The target is a YncE family protein from Enterobacteriaceae, possibly a single domain of it.

Target sequence: MCHFNGVSRDTPWVGWIDLKTGKSTTVKVPQAQGATDIARDPQTGRLYVASQETNNVVVLDAGGKVLADTYIGAGGVSVVWDPVTSQVFAATRAGGTVAVLNKDGKLVANIPMDETPNHLTAAPDGTVYLVSMYGTSGDKAQTGSVTKITPKN

The starting design is a 91-residue minibinder: SKIEEALAQFSEESREVVRRIYEQFYKHLDEIRNLPDGKKLKLHLPLGDDPDSFVKIIKQDGVLTYLVVDGDGDIDVDKDKVMAHFAEALQ

Modelled complex:
């Protein structure tokens, strides 16, 4: 269940601040060890947390209840919401893939990449961009490539 | 100052860590206020010796959503109390 690969980490916290009222709500997400990134579906308020130690995307509803916990591949490092297709894209560094999930967190595709996935960005028009690195061992000076991922309808 | 007033609600042990968090937050306050809807902002949190402590922020539809990762977990900081101050500062 919990895996400690020589790094001790606390459970990550996810939360919300209503900017009109100032009300703040925070929950712990023990299912997401080594959390790296979060994405939000603006229509439902669902949150998607990618994790590099538990290798998953955790789906939370707008109240913080866990709806799904989906394995995506080794080393989840980036996650984005695509508003055009209502899909979630998550990059796996060690796994070398881009996982595609539906809004409920079901894995619908896991796309192998030629280089090491590092960072995803979703454009408002539904285009997803992946920045890949040539080196993985902290060699960030080695800029790799940018891949355009166009979701199929 | 607003930081020193907010620190009063924390134990003496926690105050230095919380001060570092608040200083980082206030350093980026205008950036957070001006964050476009749906865009993410990552801020390093100086919590202990682990450089992997951070917060990621998404501002959208009048809601600020955050992911807090405390790499060391060595300091028992009441994160709800910390974030309530951020909420007040952002209003």
């Amino acid at each position: 269940m919990c895996h400690f690969n020589g790094v001790s980490r606390d459970t990550p916290w996810v939360g919300w601040i209503d900017l009109k009222t100032g009300k703040s709500t925070t929950v712990k997400v023990p299912q997401a060890q080594g959390a790296t990134d979060i994405a939000r579906d603006p229509q439902t308020g669902r949150l998607y947390v990618a994790s590099q130690e538990t290798n998953n995307v955790v789906v939370l509803d707008a109240g913080g209840k866990v709806l799904a916990d989906t394995y995506i591949g080794a080393g989840g490092v980036s996650v984005v919401w695509d508003p055009v297709t209502s899909q979630v894209f998550a990059a796996t560094r060690a796994g070398g893939t881009v996982a595609v999930l539906n809004k409920d967190g079901k894995l619908v595709a896991n796309i192998p990449m030629d280089e090491t996935p590092n960072h995803l960005t979703a454009a408002p028009d539904g285009t997803v961009y992946l920045v890949s690195m040539y080196g993985t061992s902290g060699d960030k000076a080695q800029t790799g490539s940018v891949t355009k991922i166009t979701p199929k309808n | 100052s607003k930081i020193e007033e907010a620190l009063a609600q924390f134990s003496e042990e926690s105050r230095e860590v919380v001060r570092r968090i608040y200083e980082q937050f206030y350093k980026h306050l205008d950036e957070i206020r001006n964050l476009p809807d749906g865009k993410k902002l990552k801020l390093h949190l100086p919590l202990g010796d682990d450089p992997d402590s951070f917060v990621k922020i998404i501002k959208q539809d009048g809601v600020l959503t955050y992911l807090v990762v405390d790499g060391d977990g060595d300091i028992d900081v009441d994160k709800d109390k910390v974030m309530a101050h951020f909420a007040e500062a952002l209003q």

The site centres on two stretches of the target, W13 to L19 and A35 to R40. The binder's third strand pairs with the first through backbone hydrogen bonds, its second strand lies against the other, and its third helix covers target W13 and I17. All structures and binding outcomes here are computed predictions, not measurements. Each mutant is compared with the baseline, the best design up to that point.

## Mutant 1: M83→V

Binder M83, in helix 3, only grazes target I17 and S24. The predicted call for M83→V is no real difference, so the baseline stays.

The valine packs against target I17, while binder D80 loses its hydrogen bond to target T26. A smaller hydrophobic residue appears to be enough here.

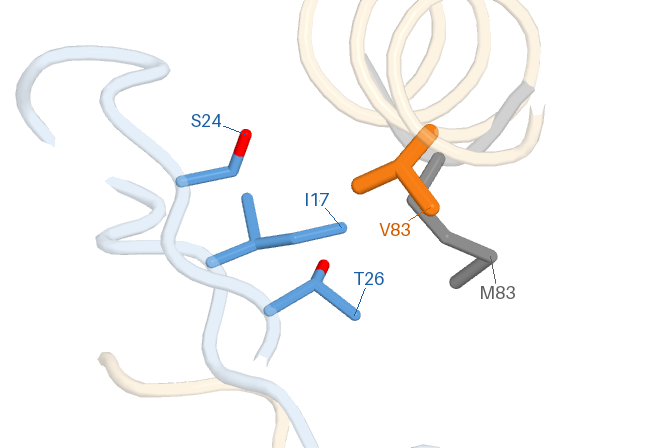
M83→V beside target I17, S24 and T26, with the old side chain gray, the new one orange and target residues blue. In every panel, a dashed line is a polar contact in that particular model; a bond that most other predictions lack is treated as absent in the text.

## Mutant 2: F54→A/L64→E/L67→A/V68→I

Binder F54, in strand 2, rests on target T36. In strand 3, L64 contacts target I17 and L19, L67 lies on target A35, D37 and I38, and V68 pairs with the backbone of target W13. According to the prediction, these mutations make the binder far worse at holding the target, and they are dropped.

No reliable bound structure emerges. Shrinking two hydrophobic side chains and charging a third plausibly removes too much nonpolar surface.

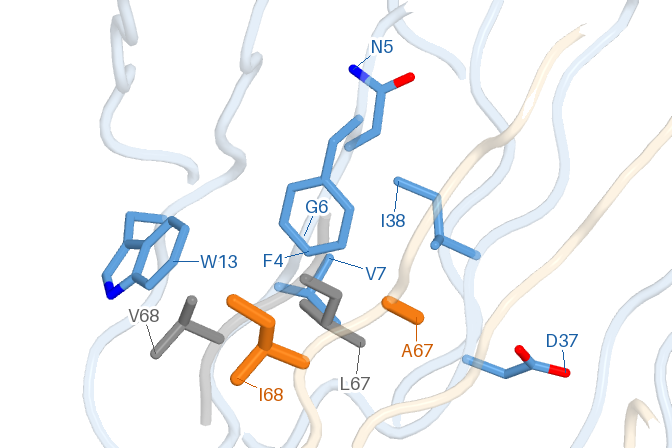
L67→A and V68→I, with target W13, D37 and I38.

## Mutant 3: Q60→M/D61→Q/Y66→D/V69→H

Binder Q60 touches target P42, and D61 forms a salt bridge with target R40. In strand 3, Y66 covers target G15 to I17 and hydrogen-bonds to T26, while V69 meets target A35. The mutant is predicted to lower affinity sharply and is set aside.

Its placement is too uncertain to read contacts from. Aspartate suits strands poorly and would bring charge next to target I17, but the other mutations may share the blame.

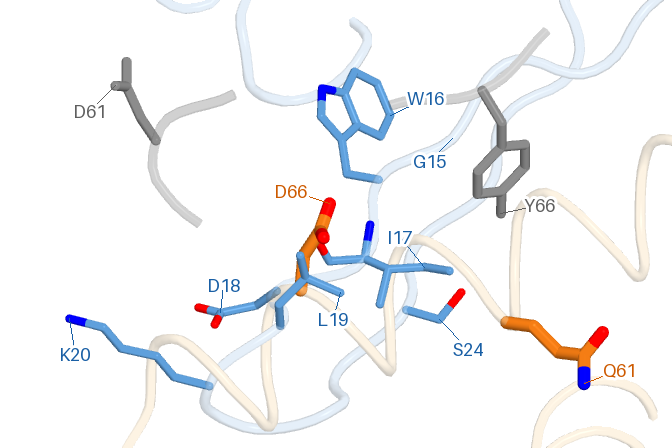
Y66→D and D61→Q laid onto the baseline's pose, near target G15 to K20.

## Mutant 4: D70→I

Binder D70, in the loop after strand 3, sits close to the like-charged target D10. The computed change in binding for D70→I is an increase, and this becomes the baseline.

I70 makes a backbone hydrogen bond with target D10 and packs on target W13, which binder V68 and V77 now also pack against. Replacing charge repulsion with hydrophobic contact likely explains the gain, which comes even though binder D61 loses its salt bridge to target R40.

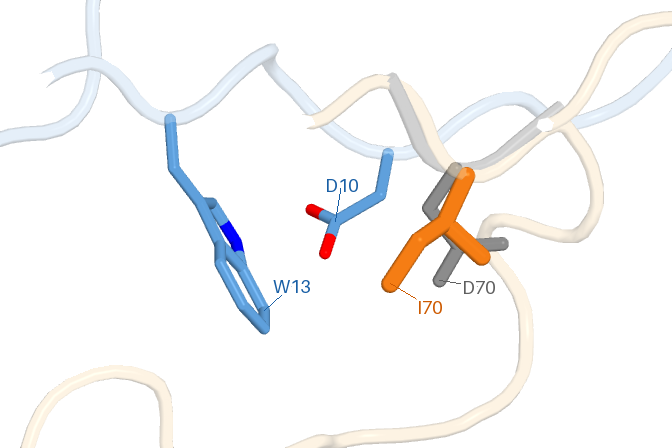
D70→I with target D10 and W13.

## Mutant 5: L64→K/L67→I/M83→R/F86→I

Binder L64 packs on target I17 and L19, and L67 on target A35, D37 and I38. In helix 3, M83 now touches target W13 and T26, and F86 touches target I17. The predicted call is far worse, leaving the baseline unchanged.

K64 keeps its backbone bond but loses its packing, I67 loses target D37, and I86 has no stable contact. R83 adds a hydrogen bond to target T26. Uncovering hydrophobic target I17 and L19 is a plausible cost.

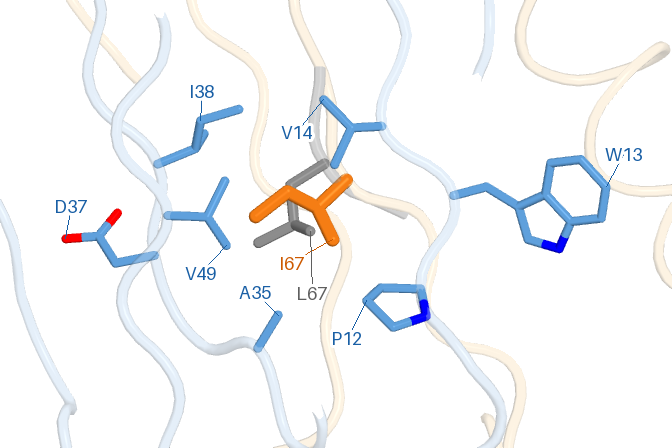
L67→I among target P12, A35, D37 and I38.

## Mutant 6: I58→R/G62→N/Y66→I/V68→I

Binder I58, in strand 2, packs on target I38 and A39, and loop residue G62 bonds to the backbone of target L19. Binder Y66 spans target V14 to I17 and T26, and V68 contacts target W13. The prediction has this mutant holding the target less well, so it is not kept.

R58 bonds to target D37 and the backbone of I38 and V79, while binder K40 loses those backbone bonds. N62 adds contact with target K20, I66 retains G15 and I17, and I68 barely reaches W13. The arginine may merely displace an existing interaction while giving up packing.

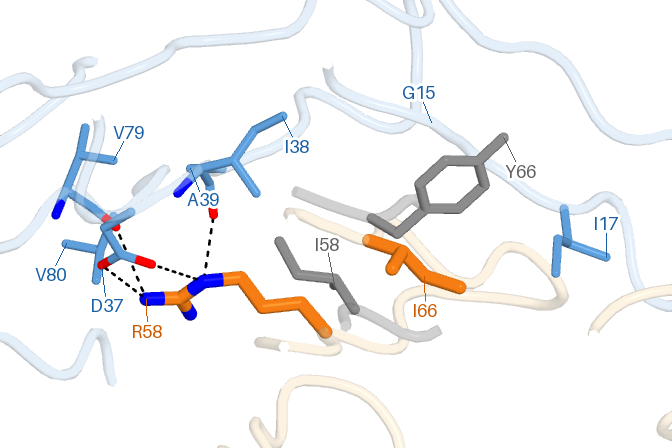
Y66→I and I58→R, with target G15, I17, D37, I38, A39 and V79.

## Mutant 7: I58→L/T65→S/G71→I/K79→N

Binder I58 lies on target I38 and A39, and T65, in strand 3, on target W16, R40 and L47. Loop residue G71 brushes target S8 and R9, and K79, in helix 3, runs along target W13 and T26 to K28. The mutant is modelled as strongly affinity-lowering and is dropped.

No dependable complex is predicted, so the cause is unclear. Asparagine may cover target W13 poorly, or the loop may need its flexible glycine.

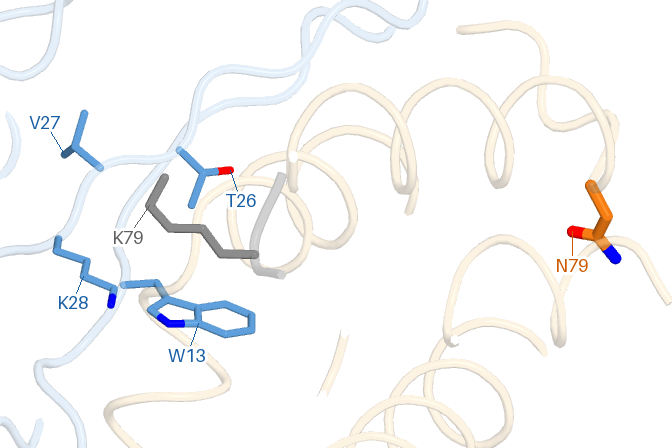
K79→N laid onto the baseline's pose, beside target W13, T26, V27 and K28.

## Mutant 8: K40→Y/K56→H/K79→V/A87→I

Binder K40, in a loop, and K56, in strand 2, both form salt bridges with target D37 and bond to nearby backbone. Binder K79 contacts target W13 and T26 to K28, and A87, in helix 3, touches target I17. The expected change in binding is a decrease, and the baseline stands.

Y40 turns to target H119, and H56 keeps only a hydrogen bond to D37. Binder V79 retains just target W13, and I87 stays on I17. Losing both salt bridges to target D37 together is a likely contributor.

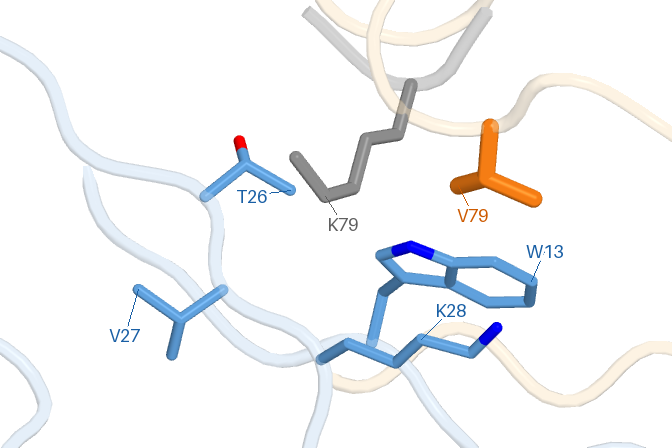
K79→V with target W13, T26, V27 and K28.

## Mutant 9: L64→M/T65→Y/Y66→E/V82→F

Binder L64, T65 and Y66 together cover target V14 to I17, L19, T26, R40 and L47, while V82, in helix 3, touches target W13. The predicted call is worse, so none is carried forward.

M64 and F82 keep the old contacts, and Y65 adds a hydrogen bond to target R40. E66 holds only its backbone bond to target G15. As with aspartate earlier, a charge beside hydrophobic target I17 may be costly.

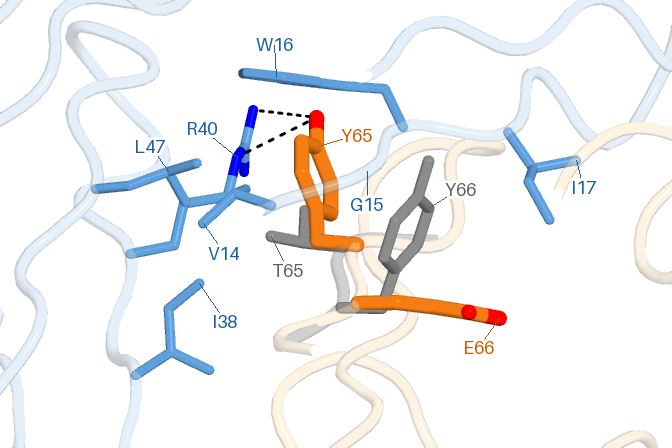
Y66→E and T65→Y, with target V14 to I17, R40 and L47.

## Mutant 10: D72→N

Binder D72, in the loop after strand 3, only skims target D10. According to the prediction, D72→N leaves the binder about as good at holding the target, and the baseline stays.

N72 makes no lasting contact. Unlike position 70, this one seems too peripheral for its charge to matter.

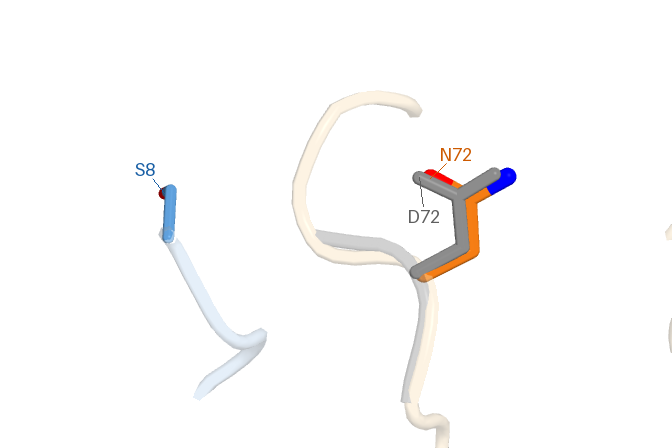
D72→N near target S8.

## Mutant 11: K40→G

Binder K40 forms a salt bridge with target D37 and hydrogen-bonds to the backbone of target I38 and V79. K40→G is predicted to roughly preserve affinity and is not adopted.

The glycine makes no stable contact and the binder shifts, bringing its V17 against target I17 and L19 and its P36 against target H119. These new contacts may offset the loss, so this particular lysine looks dispensable.

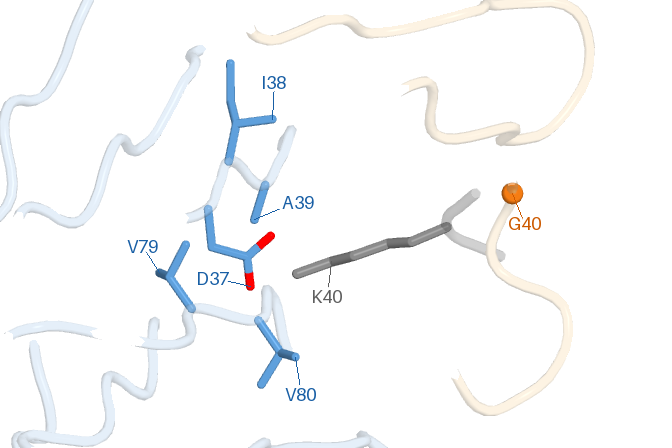
K40→G with target D37, I38 and V79.

## Mutant 12: V63→T/T65→A/Y66→I/K79→F

In strand 3, binder V63 touches target W16, T65 meets target W16, R40 and L47, and Y66 spans target V14 to I17 and T26. Binder K79 lies along target W13 and T26 to K28. The computed change in binding is an increase, and all four mutations enter the baseline.

T63 packs on target R40, A65 makes only light contact, I66 keeps the backbone bond to G15, and F79 packs on W13. Binder K42 takes over from K40 at target D37, I38 and V79. The mutated residues touch less than before, so contacts alone do not explain the gain. Aromatic packing on target W13 may help, but no mutation is isolated, and Y66→I was also in mutant 6.

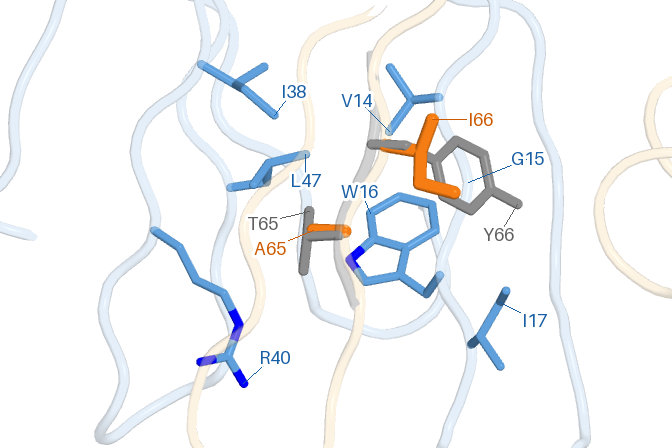
Y66→I and T65→A, with target V14 to I17, R40 and L47.

## Mutant 13: I66→Y

Binder I66 pairs with the backbone of target G15, and this mutation restores the starting residue. The predicted call for I66→Y is far worse, so isoleucine stays.

The complex no longer has a reliable pose. Tyrosine was accommodated in earlier baselines, so the preference appears to depend on its neighbours. Perhaps the ring no longer fits alongside binder T63, A65 and F79.

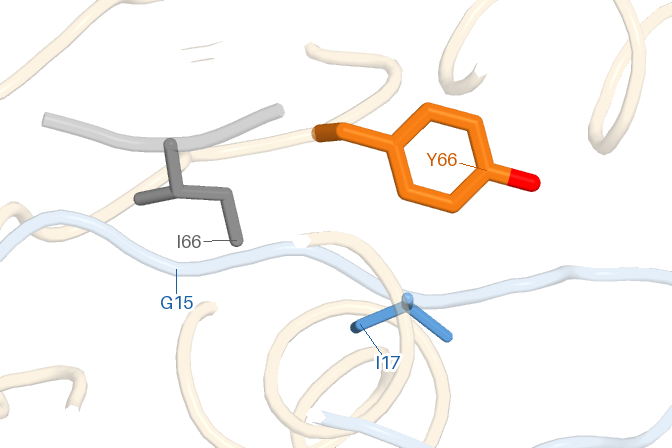
I66→Y laid onto the baseline's pose, beside target G15 and I17.

## Mutant 14: I58→D/V77→S/D80→A/F86→Y

Binder I58 packs on target I38 to R40, and loop residue V77 grazes target W13. In helix 3, D80 hydrogen-bonds to target T26 and F86 rests on target I17. The prediction makes this binder much worse at holding the target, and it is discarded.

D58 still touches target I38 and A39 and bonds to the backbone of R40. S77 loses contact, A80 loses the hydrogen bond, and Y86 stays on target I17. Binder K40 replaces K42 at target D37. An acid on nonpolar surface near target D37 is one plausible cause.

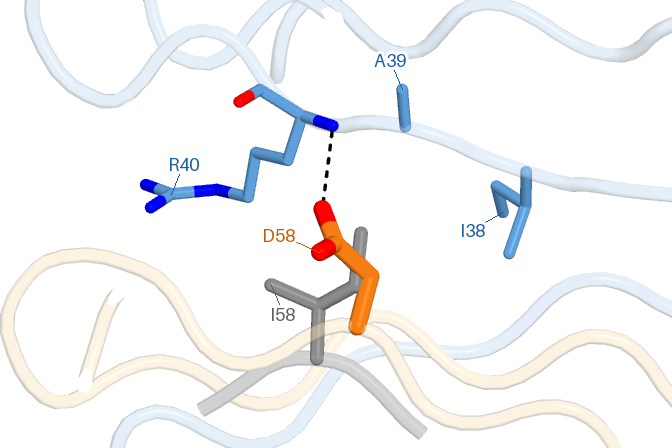
I58→D with target I38, A39 and R40.

## Mutant 15: I58→E/L64→H/D72→R/M83→L

Binder I58 contacts target I38 to R40, L64 packs and pairs with target I17, D72 brushes target R9, and M83 lies on target I17, S24 and T26. The mutant is modelled as strongly affinity-lowering, and the baseline holds.

The binder shifts, E58 and H64 barely reach the target, and the backbone bond at position 64 is gone. R72 bonds to the backbone of target R9, and L83 adds target G15 and W16. These gains apparently cannot make up for loosening both strands.

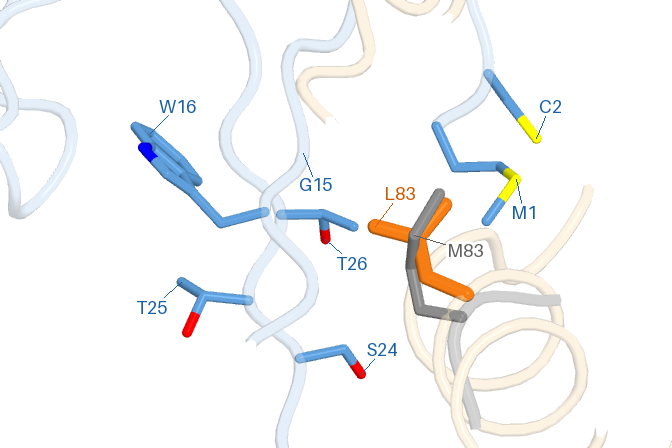
M83→L with target G15, W16, S24 and T26.

## Mutant 16: F86→V

Binder F86, in helix 3, packs on target I17. The expected change in binding for F86→V is essentially none, and phenylalanine stays.

V86 still reaches target I17, while binder I66 gains packing on I17 and L64 on L19. A ring seems unnecessary when neighbours can cover this patch.

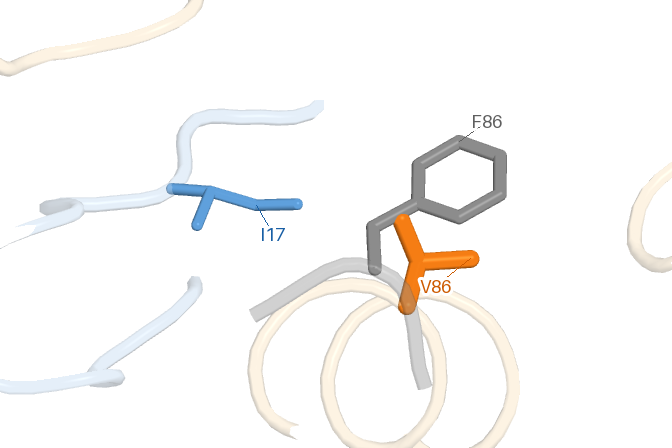
F86→V beside target I17.

## What the target wants

The best design is mutant 12, which carries V63→T/T65→A/Y66→I/D70→I/K79→F and is predicted to bind better than the start, with a confidently modelled interface.

Final sequence: SKIEEALAQFSEESREVVRRIYEQFYKHLDEIRNLPDGKKLKLHLPLGDDPDSFVKIIKQDGTLAILVVIGDGDIDVDFDKVMAHFAEALQ

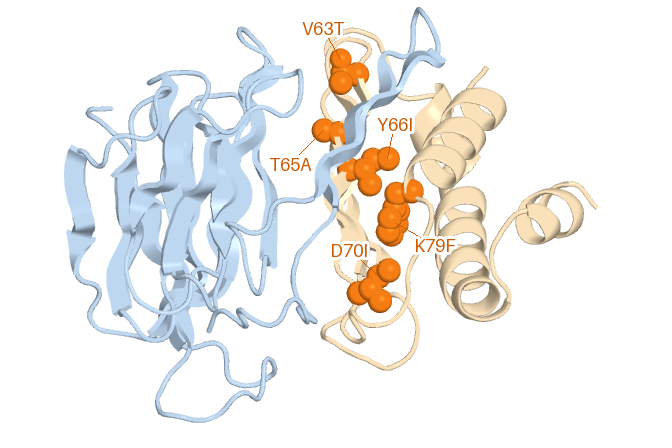
The final complex, with the target pale blue, the binder pale orange and side chains that differ from the start as orange spheres.

The predictions favor a binder strand whose positions 62, 64, 66 and 68 pair with the backbone of target L19, I17, G15 and W13. Around it they favor hydrophobic side chains: I58 on target I38 and A39, L64 on I17, L67 on A35 and I38, and F79 on W13. Every mutant altering binder 58, 64 or 67 fares worse, though always with other mutations present. Single mutations support isoleucine over aspartate at 70, and isoleucine over tyrosine at 66 in the final setting.

The predictions also favor positive charge at target D37, supplied by binder K42 and K56. Binder positions 83 and 86 each tolerate valine where tested, and 72 tolerates asparagine. The things to avoid are an acid at binder 70, beside target D10, and probably charged residues at binder 58, 64 and 66, where the target offers nonpolar surface.